Shaping a minibinder against a nematode phosphatase

A lone tryptophan, set in a helix, distinguishes the surface studied here, which also takes in strands and loops. The target is a protein-serine/threonine phosphatase from Rhabditida, possibly just one domain of it, and the binder has 66 residues.

Target: MDVFNCMPFAAIIGGKIFCTHGGLSPNLSNWNQIRRIRRPVDPPNPSTAIDLLWSDPERGIQGWKPNTRGVSYVFGADVVGTFCYQMDIDLIARAHQVVQDGYEFFANRKLVTIFSAPHYCGEFDNAAAVMTVDENLLCSFDVLRSTTNPIAISSN

Starting binder: QINLEVFMGDKIFKFSLKGSLSVGLAFFLIPLLDKGIFDFENIEKDFEKAAKIFEKFEKEFEKLFQ

Folding the sequences together gives this model.
Amino acid sequence: MDVFNCMPFAAIIGGKIFCTHGGLSPNLSNWNQIRRIRRPVDPPNPSTAIDLLWSDPERGIQGWKPNTRGVSYVFGADVVGTFCYQMDIDLIARAHQVVQDGYEFFANRKLVTIFSAPHYCGEFDNAAAVMTVDENLLCSFDVLRSTTNPIAISSN
Amino acid sequence: QINLEVFMGDKIFKFSLKGSLSVGLAFFLIPLLDKGIFDFENIEKDFEKAAKIFEKFEKEFEKLFQ
């Protein structure tokens, strides 16, 4: 496993913001299931580890469906709502998908996709975004649409 | 301060950070450093080193736009 073996499976900010690269897993219903993931190893398929890295939110569906990526799942807004309630999370922050404005909300602002590489692969005219979380867990977004000033605008 | 928990599998790192935390570089841009594998085992013990590691990733991201 290349660069993905260097990524955290998840992070929790202030006990309320759940961060992962991809998304949720149908096998994730308590924090111990993340704590039991071992490294370094190629994550087995299927597994919670694969889903945390490869799953995507999808509009217009309920529950879980196979992901067209050929691995893991896509999940609907109902899954997001249930997860946030059961795990006492206010917001899920993830990446994995290119979004035009650098960030995009899903499930009534309970999930946000943050993509921090503008003009990805030269195939997209997307912006980049970085989310900043203050000490009160208030989130703000800095959006960059130029190839010349990517992160410099995220300072105070 | 902001409490941060990072799950690296069976290793869990906990930080207490002052000021604001930027999300993006920590999870979406770090994949570019597979050759310089993070030593997450020491991050909990050396908060200043952790901040410098995240700053390095921010700088590597900025280079992609030059």
């Amino acid at each position: 496993m290349d660069v993905f073996n260097c990524m955290p499976f998840a992070a929790i900010i202030g006990g309320k913001i759940f961060c992962t690269h991809g998304g949720l897993s149908p096998n994730l219903s308590n924090w111990n299931q993340i704590r039991r993931i071992r490294r370094p190893v190629d994550p087995p398929n299927p597994s919670t580890a694969i889903d945390l890295l490869w799953s995507d939110p999808e509009r217009g569906i309920q529950g879980w469906k196979p992901n067209t990526r050929g691995v893991s799942y896509v999940f609907g807004a109902d899954v997001v709502g249930t997860f946030c309630y059961q795990m006492d999370i206010d917001l899920i922050a993830r990446a994995h998908q290119v979004v035009q404005d650098g960030y995009e909300f899903f499930a009534n602002r309970k999930l946000v996709t943050i993509f921090s590489a503008p003009h990805y692969c030269g195939e997209f005219d997307n912006a980049a975004a970085v989310m900043t979380v203050d000490e009160n867990l208030l989130c703000s977004f800095d959006v960059l649409r130029s190839t010349t000033n990517p992160i410099a605008i995220s300072s105070n | 301060q902001i409490n941060l928990e990072v799950f690296m599998g069976d290793k869990i790192f906990k930080f207490s950070l002052k000021g604001s935390l930027s999300v993006g570089l920590a999870f979406f841009l770090i994949p570019l450093l597979d050759k310089g594998i993070f030593d997450f085992e020491n991050i909990e013990k050396d908060f200043e080193k952790a901040a410098k590691i995240f700053e390095k990733f921010e700088k590597e991201f900025e280079k992609l736009f030059q």

Nothing was tested at the bench, so all structures and changes in binding are predictions. Each step edits the binder and compares it with the reference, the best design so far. Edits carry forward only when they improve on it, and edits made together share the outcome. The start has no reliable placement on the target, so its contacts are unknown.

Step 1 makes L4F/S20D/D34S, in the binder's first strand, a loop and the first helix. Predicted binding is essentially unchanged. The new phenylalanine rests on target I13 and the aspartate on target T132 and D134, with no evident benefit.

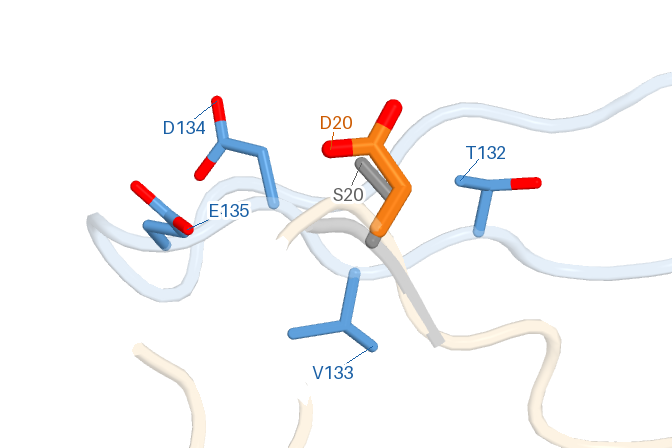
S20D beside target T132, V133, D134 and E135, with the old side chain gray, the new one orange and the target blue. Dashes in these pictures mark polar contacts in a single prediction; a bond that most other predictions lack is treated as absent in the text.

Step 2, D10Y/V23Y/F65I, puts tyrosines in a loop and the first helix and removes a ring near the chain's end. The variant scores below the reference in predicted binding. Neither design settles on the target, so contacts offer no explanation.

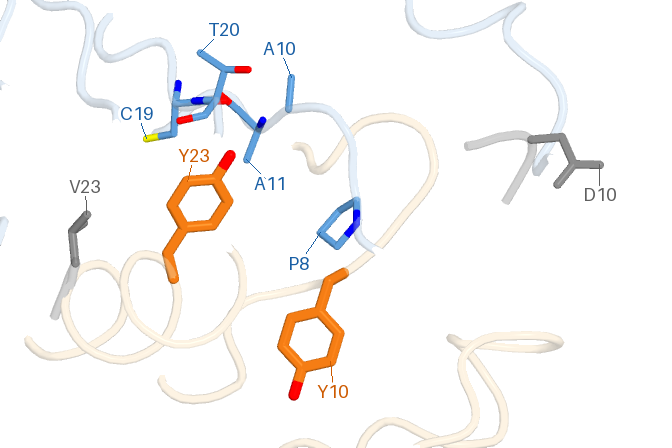
V23Y and D10Y near target P8, A10, A11, C19 and T20, with the old binder overlaid on the new pose.

Step 3, L17A/L25S/E58T, shortens side chains in the second strand and both helices. Predicted binding stays about level, and the placement remains uncertain.

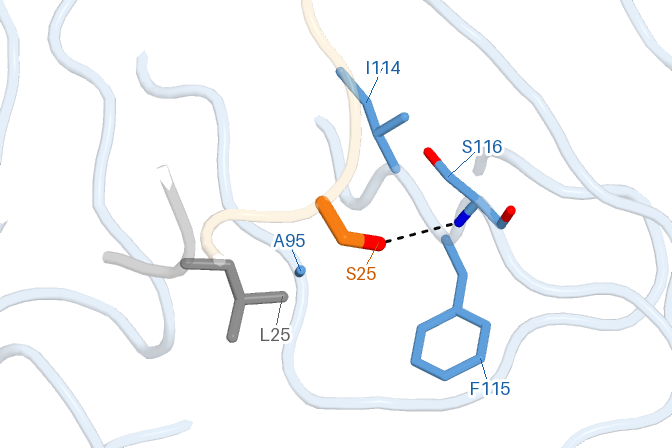
L25S near target A95, I114, F115 and S116, with the old binder overlaid on the new pose.

Step 4, I2T/F7Y/D10E/A26S, adds hydroxyls to the first strand and first helix and lengthens a loop acid. There is no clear predicted change, and still no dependable pose.

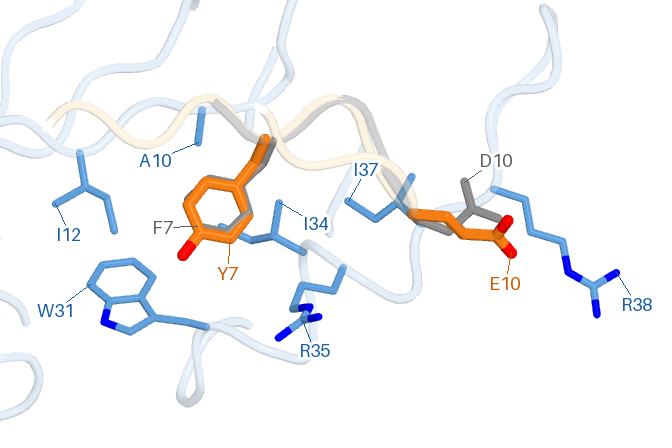
F7Y and D10E near target A10, I12, I34, R35 and R38.

Step 5, L33I/D34E/F65Y, makes conservative swaps in the first helix and the terminal loop. Predicted binding is improved, and this becomes the reference. The binder now has a defined pose, with its Y65 against target W54 and V71. Binder I33 and E34 make no consistent contact, so the tyrosine, which can pair a ring with the tryptophan while keeping its hydroxyl in water, is a plausible but unproven cause.

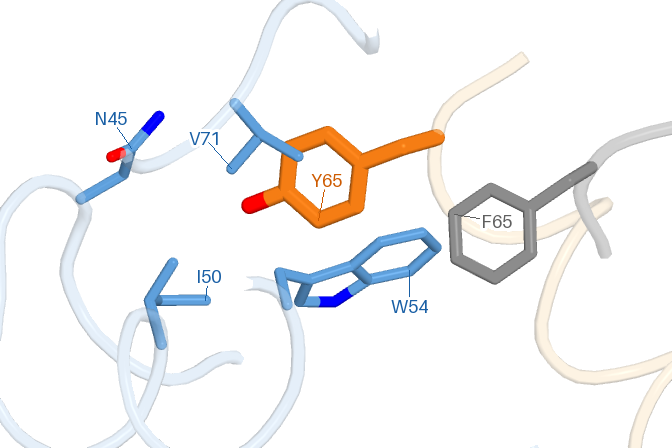
F65Y with target N45, I50, W54 and V71, the old binder overlaid on the new pose.

Step 6 is F28M/F57N/F61S/L64T. In the first helix, binder F28 touches target M7 and H21. In the second, F57 touches target V3, L64 meets target F4, and F61 nestles among target V3, M7, H21, L53, W54 and H96. The result is a predicted loss. The pose becomes uncertain, probably because small polar groups cannot cover this largely hydrophobic patch.

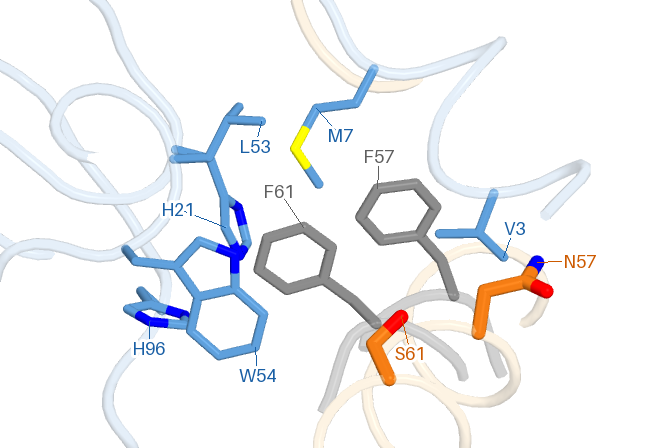
F61S and F57N with target V3, M7, H21, L53, W54 and H96, the variant overlaid on the earlier pose.

Step 7, V23I/F28I/F54Y/F61I, revisits F28 and F61. Binder V23, in the first helix, touches target M131 and shares a backbone hydrogen bond with it, while binder F54, in the second, lies on target A95, F115, S116 and A117. Predicted binding is reduced. No reliable pose survives these largely hydrophobic swaps, suggesting that shape matters too.

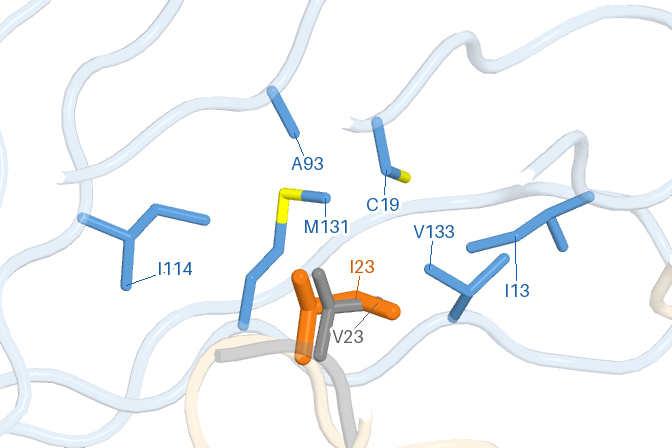
V23I among target I13, C19, A93, I114, M131 and V133.

Step 8, I2Q/V23I/F54I/F61E, changes three of those positions again, plus binder I2, a first-strand residue against target D134 and E135. A large predicted loss follows. The placement is lost, and burying a charge at position 61 is a likely contributor.

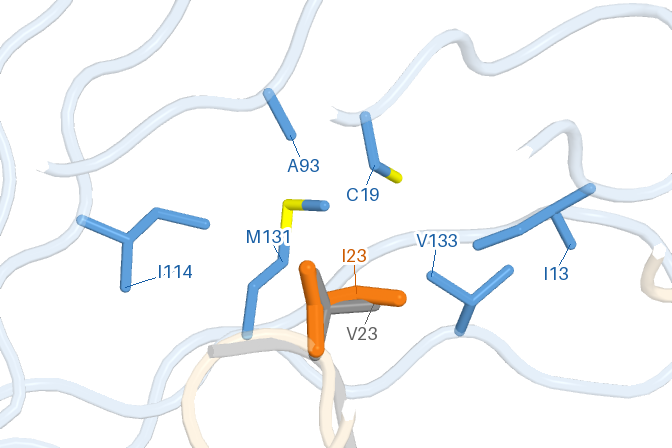
V23I with target I13, C19, I114, M131 and V133 around it.

Step 9 is E34D/E58A/Y65F. Binder E34 has no regular partner, Y65 touches target W54 and V71, and E58, in the second helix, hydrogen-bonds to target H21 and leans on F115 and Y120. Predicted binding falls. The pose is again unresolved, whether from undoing two earlier edits or from deleting the bond to the histidine.

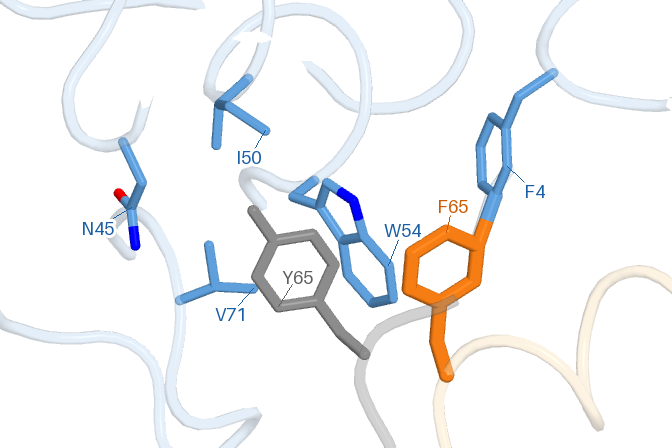
Y65F near target F4, N45, I50, W54 and V71.

Step 10 is L25Y/F54L/F57A/K59R. Alongside F54 and F57, it changes first-helix L25, which touches target S116 and V130, and second-helix K59, which touches target Y120 and C121. The variant scores below the reference in predicted binding. It has no settled pose, and losing the ring at binder position 54 is one possible cause.

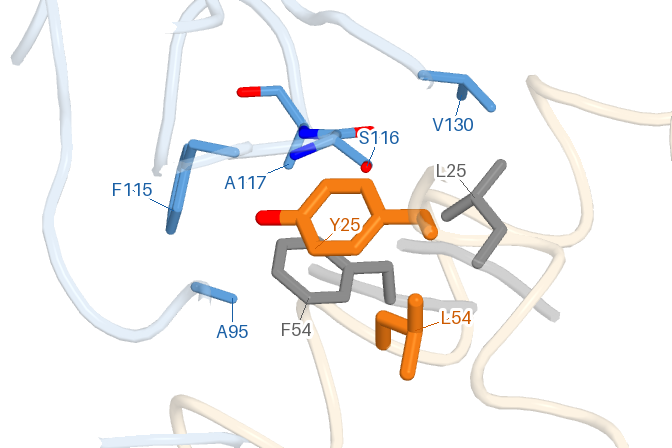
F54L and L25Y with target A95, F115, S116, A117 and V130, the variant overlaid on the earlier pose.

Step 11 is E5L/L17E/F27W/E58R. In the binder's strands, E5 pairs its backbone with target I12 and L17 grazes target E135. First-helix F27 sits among target P8, A10, A11, C19 and T20, and E58 bonds to target H21. Predicted binding drops sharply. With no trustworthy pose, we can only suspect that tryptophan overfills its niche or that arginine is a poor partner for the histidine.

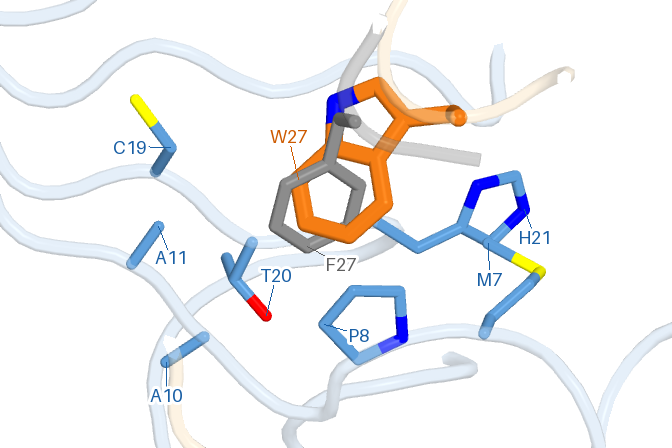
F27W among target M7, P8, A10, A11, C19, T20 and H21.

Step 12 is D10N/G24N/I30F/E41D. Binder D10, in a loop, hydrogen-bonds to the backbone of target R39, and first-helix G24 just brushes target S116. I30 in that helix and E41 in a loop have no lasting contacts. This brings a large predicted gain and a new reference.

Binder N24 now hydrogen-bonds to target S116 and the backbone of A129 and M131, and rests on V130. An amide can both donate and accept hydrogen bonds, so it probably satisfies polar groups that glycine left bare. Binder F30 also covers target P8, N10 makes backbone bonds with target R35 and I37, and F28 reaches target R94 and I114, so the credit is shared.

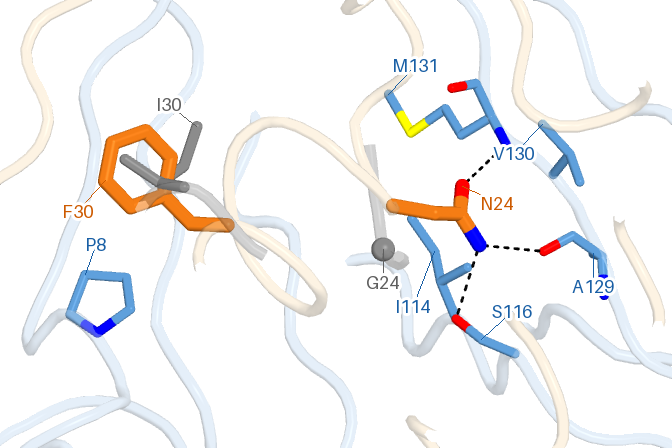
G24N and I30F with target P8, I114, S116, A129, V130 and M131.

Step 13 is L4V/E5R/F7E/F47Y. Along the binder's first strand, L4 skims target A11 to I13, E5 pairs with target I12, and F7 bonds to the backbone of target F9 and A10 while covering A10, A11, I12, I34 and R35. Binder F47, in a loop, lies on target P118, A128, V130 and L144. Predicted binding is greatly reduced. The strand pairing persists and E7 forms a salt bridge with target R35, but this seemingly cannot repay the lost hydrophobic cover. Binder R5 also brings a like charge near that arginine.

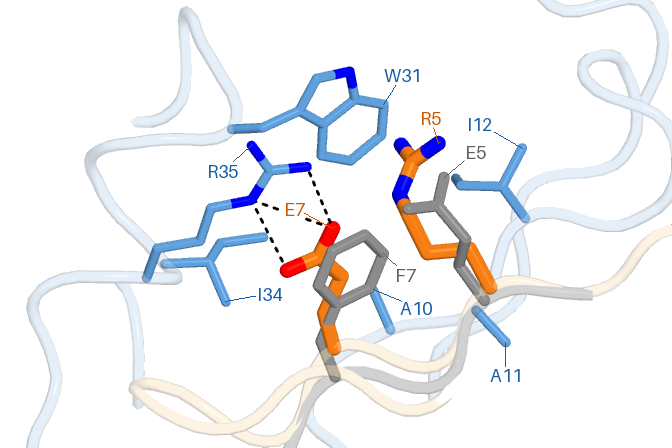
F7E and E5R with target A10, A11, I12, W31, I34 and R35.

Step 14, F7Y/L21D/F27H, makes F7 and F27 more polar, along with binder L21, a loop residue that touches target I13 and pairs its backbone with V133. The predicted loss is large. The pose dissolves, plausibly because polar groups meet nonpolar surfaces. F7Y seemed harmless in step 4, but that reference had no defined interface to lose.

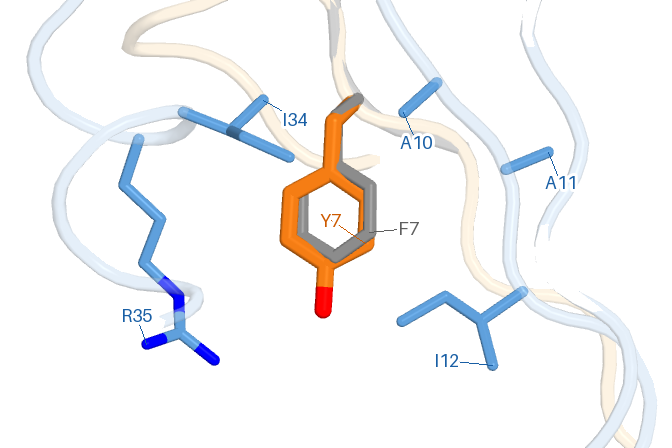
F7Y beside target A10, A11, I12, I34 and R35.

Step 15, I12V/F47Y/E58A, trims the binder's second-strand I12, which rests on target R35, and revisits F47 on its hydrophobic patch and E58 at target H21. It scores far below the reference in predicted binding. Binder V12 keeps its contact, but Y47 and A58 both lose theirs, making them the likelier causes.

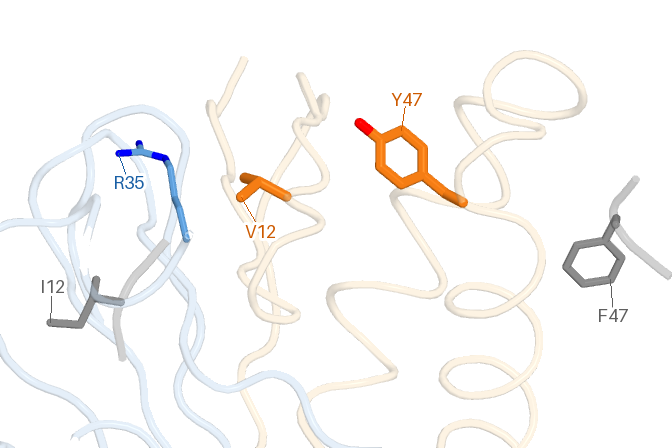
F47Y and I12V with target R35, the old binder overlaid on the new pose.

Step 16 is P31G/F54L/E60D. First-helix P31 touches target C6, second-helix E60 touches target V3, and F54 spans target A95 and F115 to A117. Predicted binding is reduced. Binder D60 keeps its partner and G31 nearly loses its own, while L54 reaches only target S116, suggesting that leucine covers this surface less well than the ring.

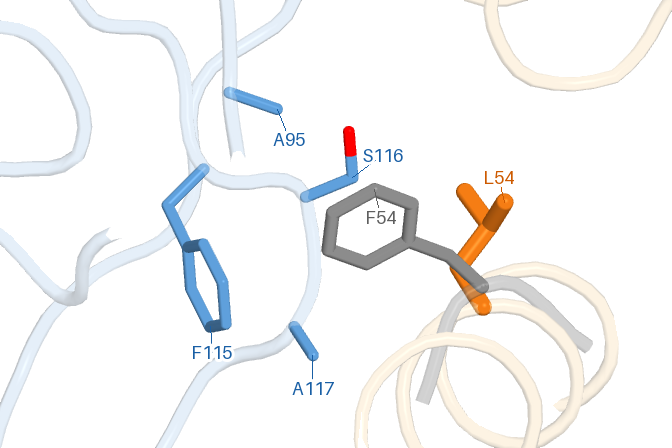
F54L against target A95, F115, S116 and A117.

Step 17 is M8K/S20P/F57R. In the binder's loops, M8 lies on target C6, M7 and P8, and S20 glances off target T132 to D134. Second-helix F57 now hardly reaches target V3. The variant scores above the reference in predicted binding and replaces it. Binder K8 retains target C6 and P8, P20 sits on target T132, and R57 meets target M7. Proline may stiffen its loop, and the long basic side chains can make contact while leaving their charges in water. Evidently position 57 does not need a ring.

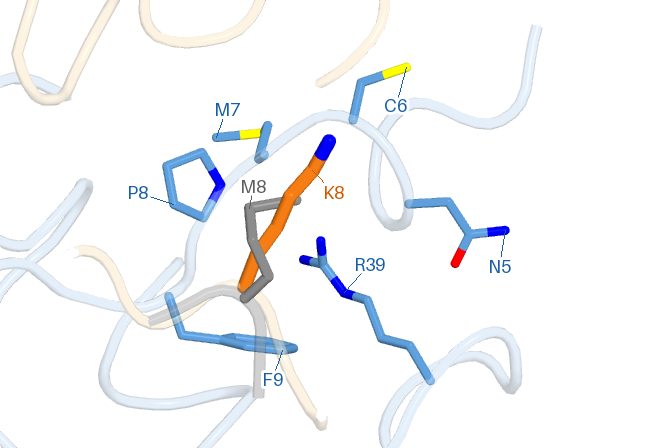
M8K beside target N5, C6, M7, P8, F9 and R39.

Step 18, A26I/I53E/E58M, changes two helix residues without steady partners, plus E58, which bonds to target H21 and touches Y120. A large predicted loss results. The binder shifts, with I26 on target C19, M58 on target P118 and E53 still unengaged. Methionine cannot replace the carboxylate's hydrogen bond, which may explain the move.

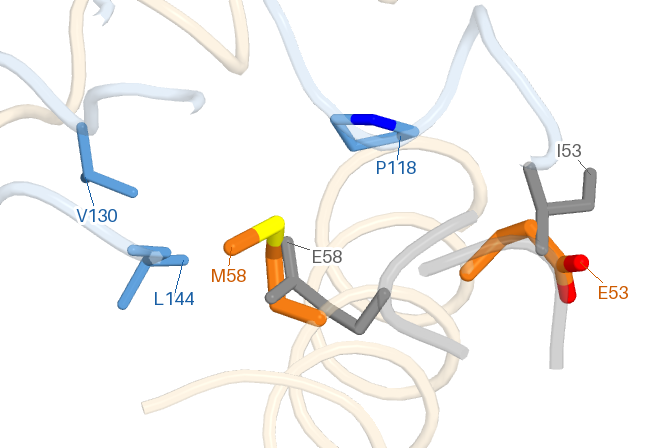
E58M and I53E with target P118, V130 and L144, the old binder overlaid on the new pose.

The best design is that of step 17, which also carries the edits of steps 5 and 12. Its predicted binding is far above the start's, and its interface is modelled with confidence.

Final binder: QINLEVFKGNKIFKFSLKGPLSVNLAFFLFPLIEKGIFDFDNIEKDFEKAAKIFEKREKEFEKLYQ

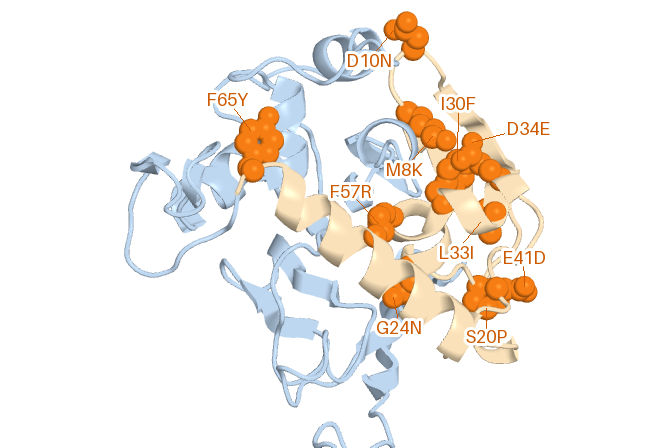
The final complex, with the target pale blue, the binder pale orange and side chains that differ from the start as orange spheres.

The predictions favor a binder whose first strand pairs with the target's backbone from F9 to G14, and whose L21 and V23 bond to the backbone of target V133 and M131. They favor phenylalanine at binder position 7 over target A10 to I12, at 27 by target C19, at 47 on target V130 and L144, at 54 along target F115 to A117, and at 61 beside target W54, with binder Y65 nearby. Polar groups are favored where they have specific partners: asparagine at 24 for target S116 and the nearby backbone, and glutamate at 58 for target H21.

Since no edit was tested alone, these preferences are inferences. They argue against shrinking, enlarging or adding polarity to those phenylalanines, trading their coverage for a salt bridge, placing positive charge beside target R35, or giving up the bond to target H21.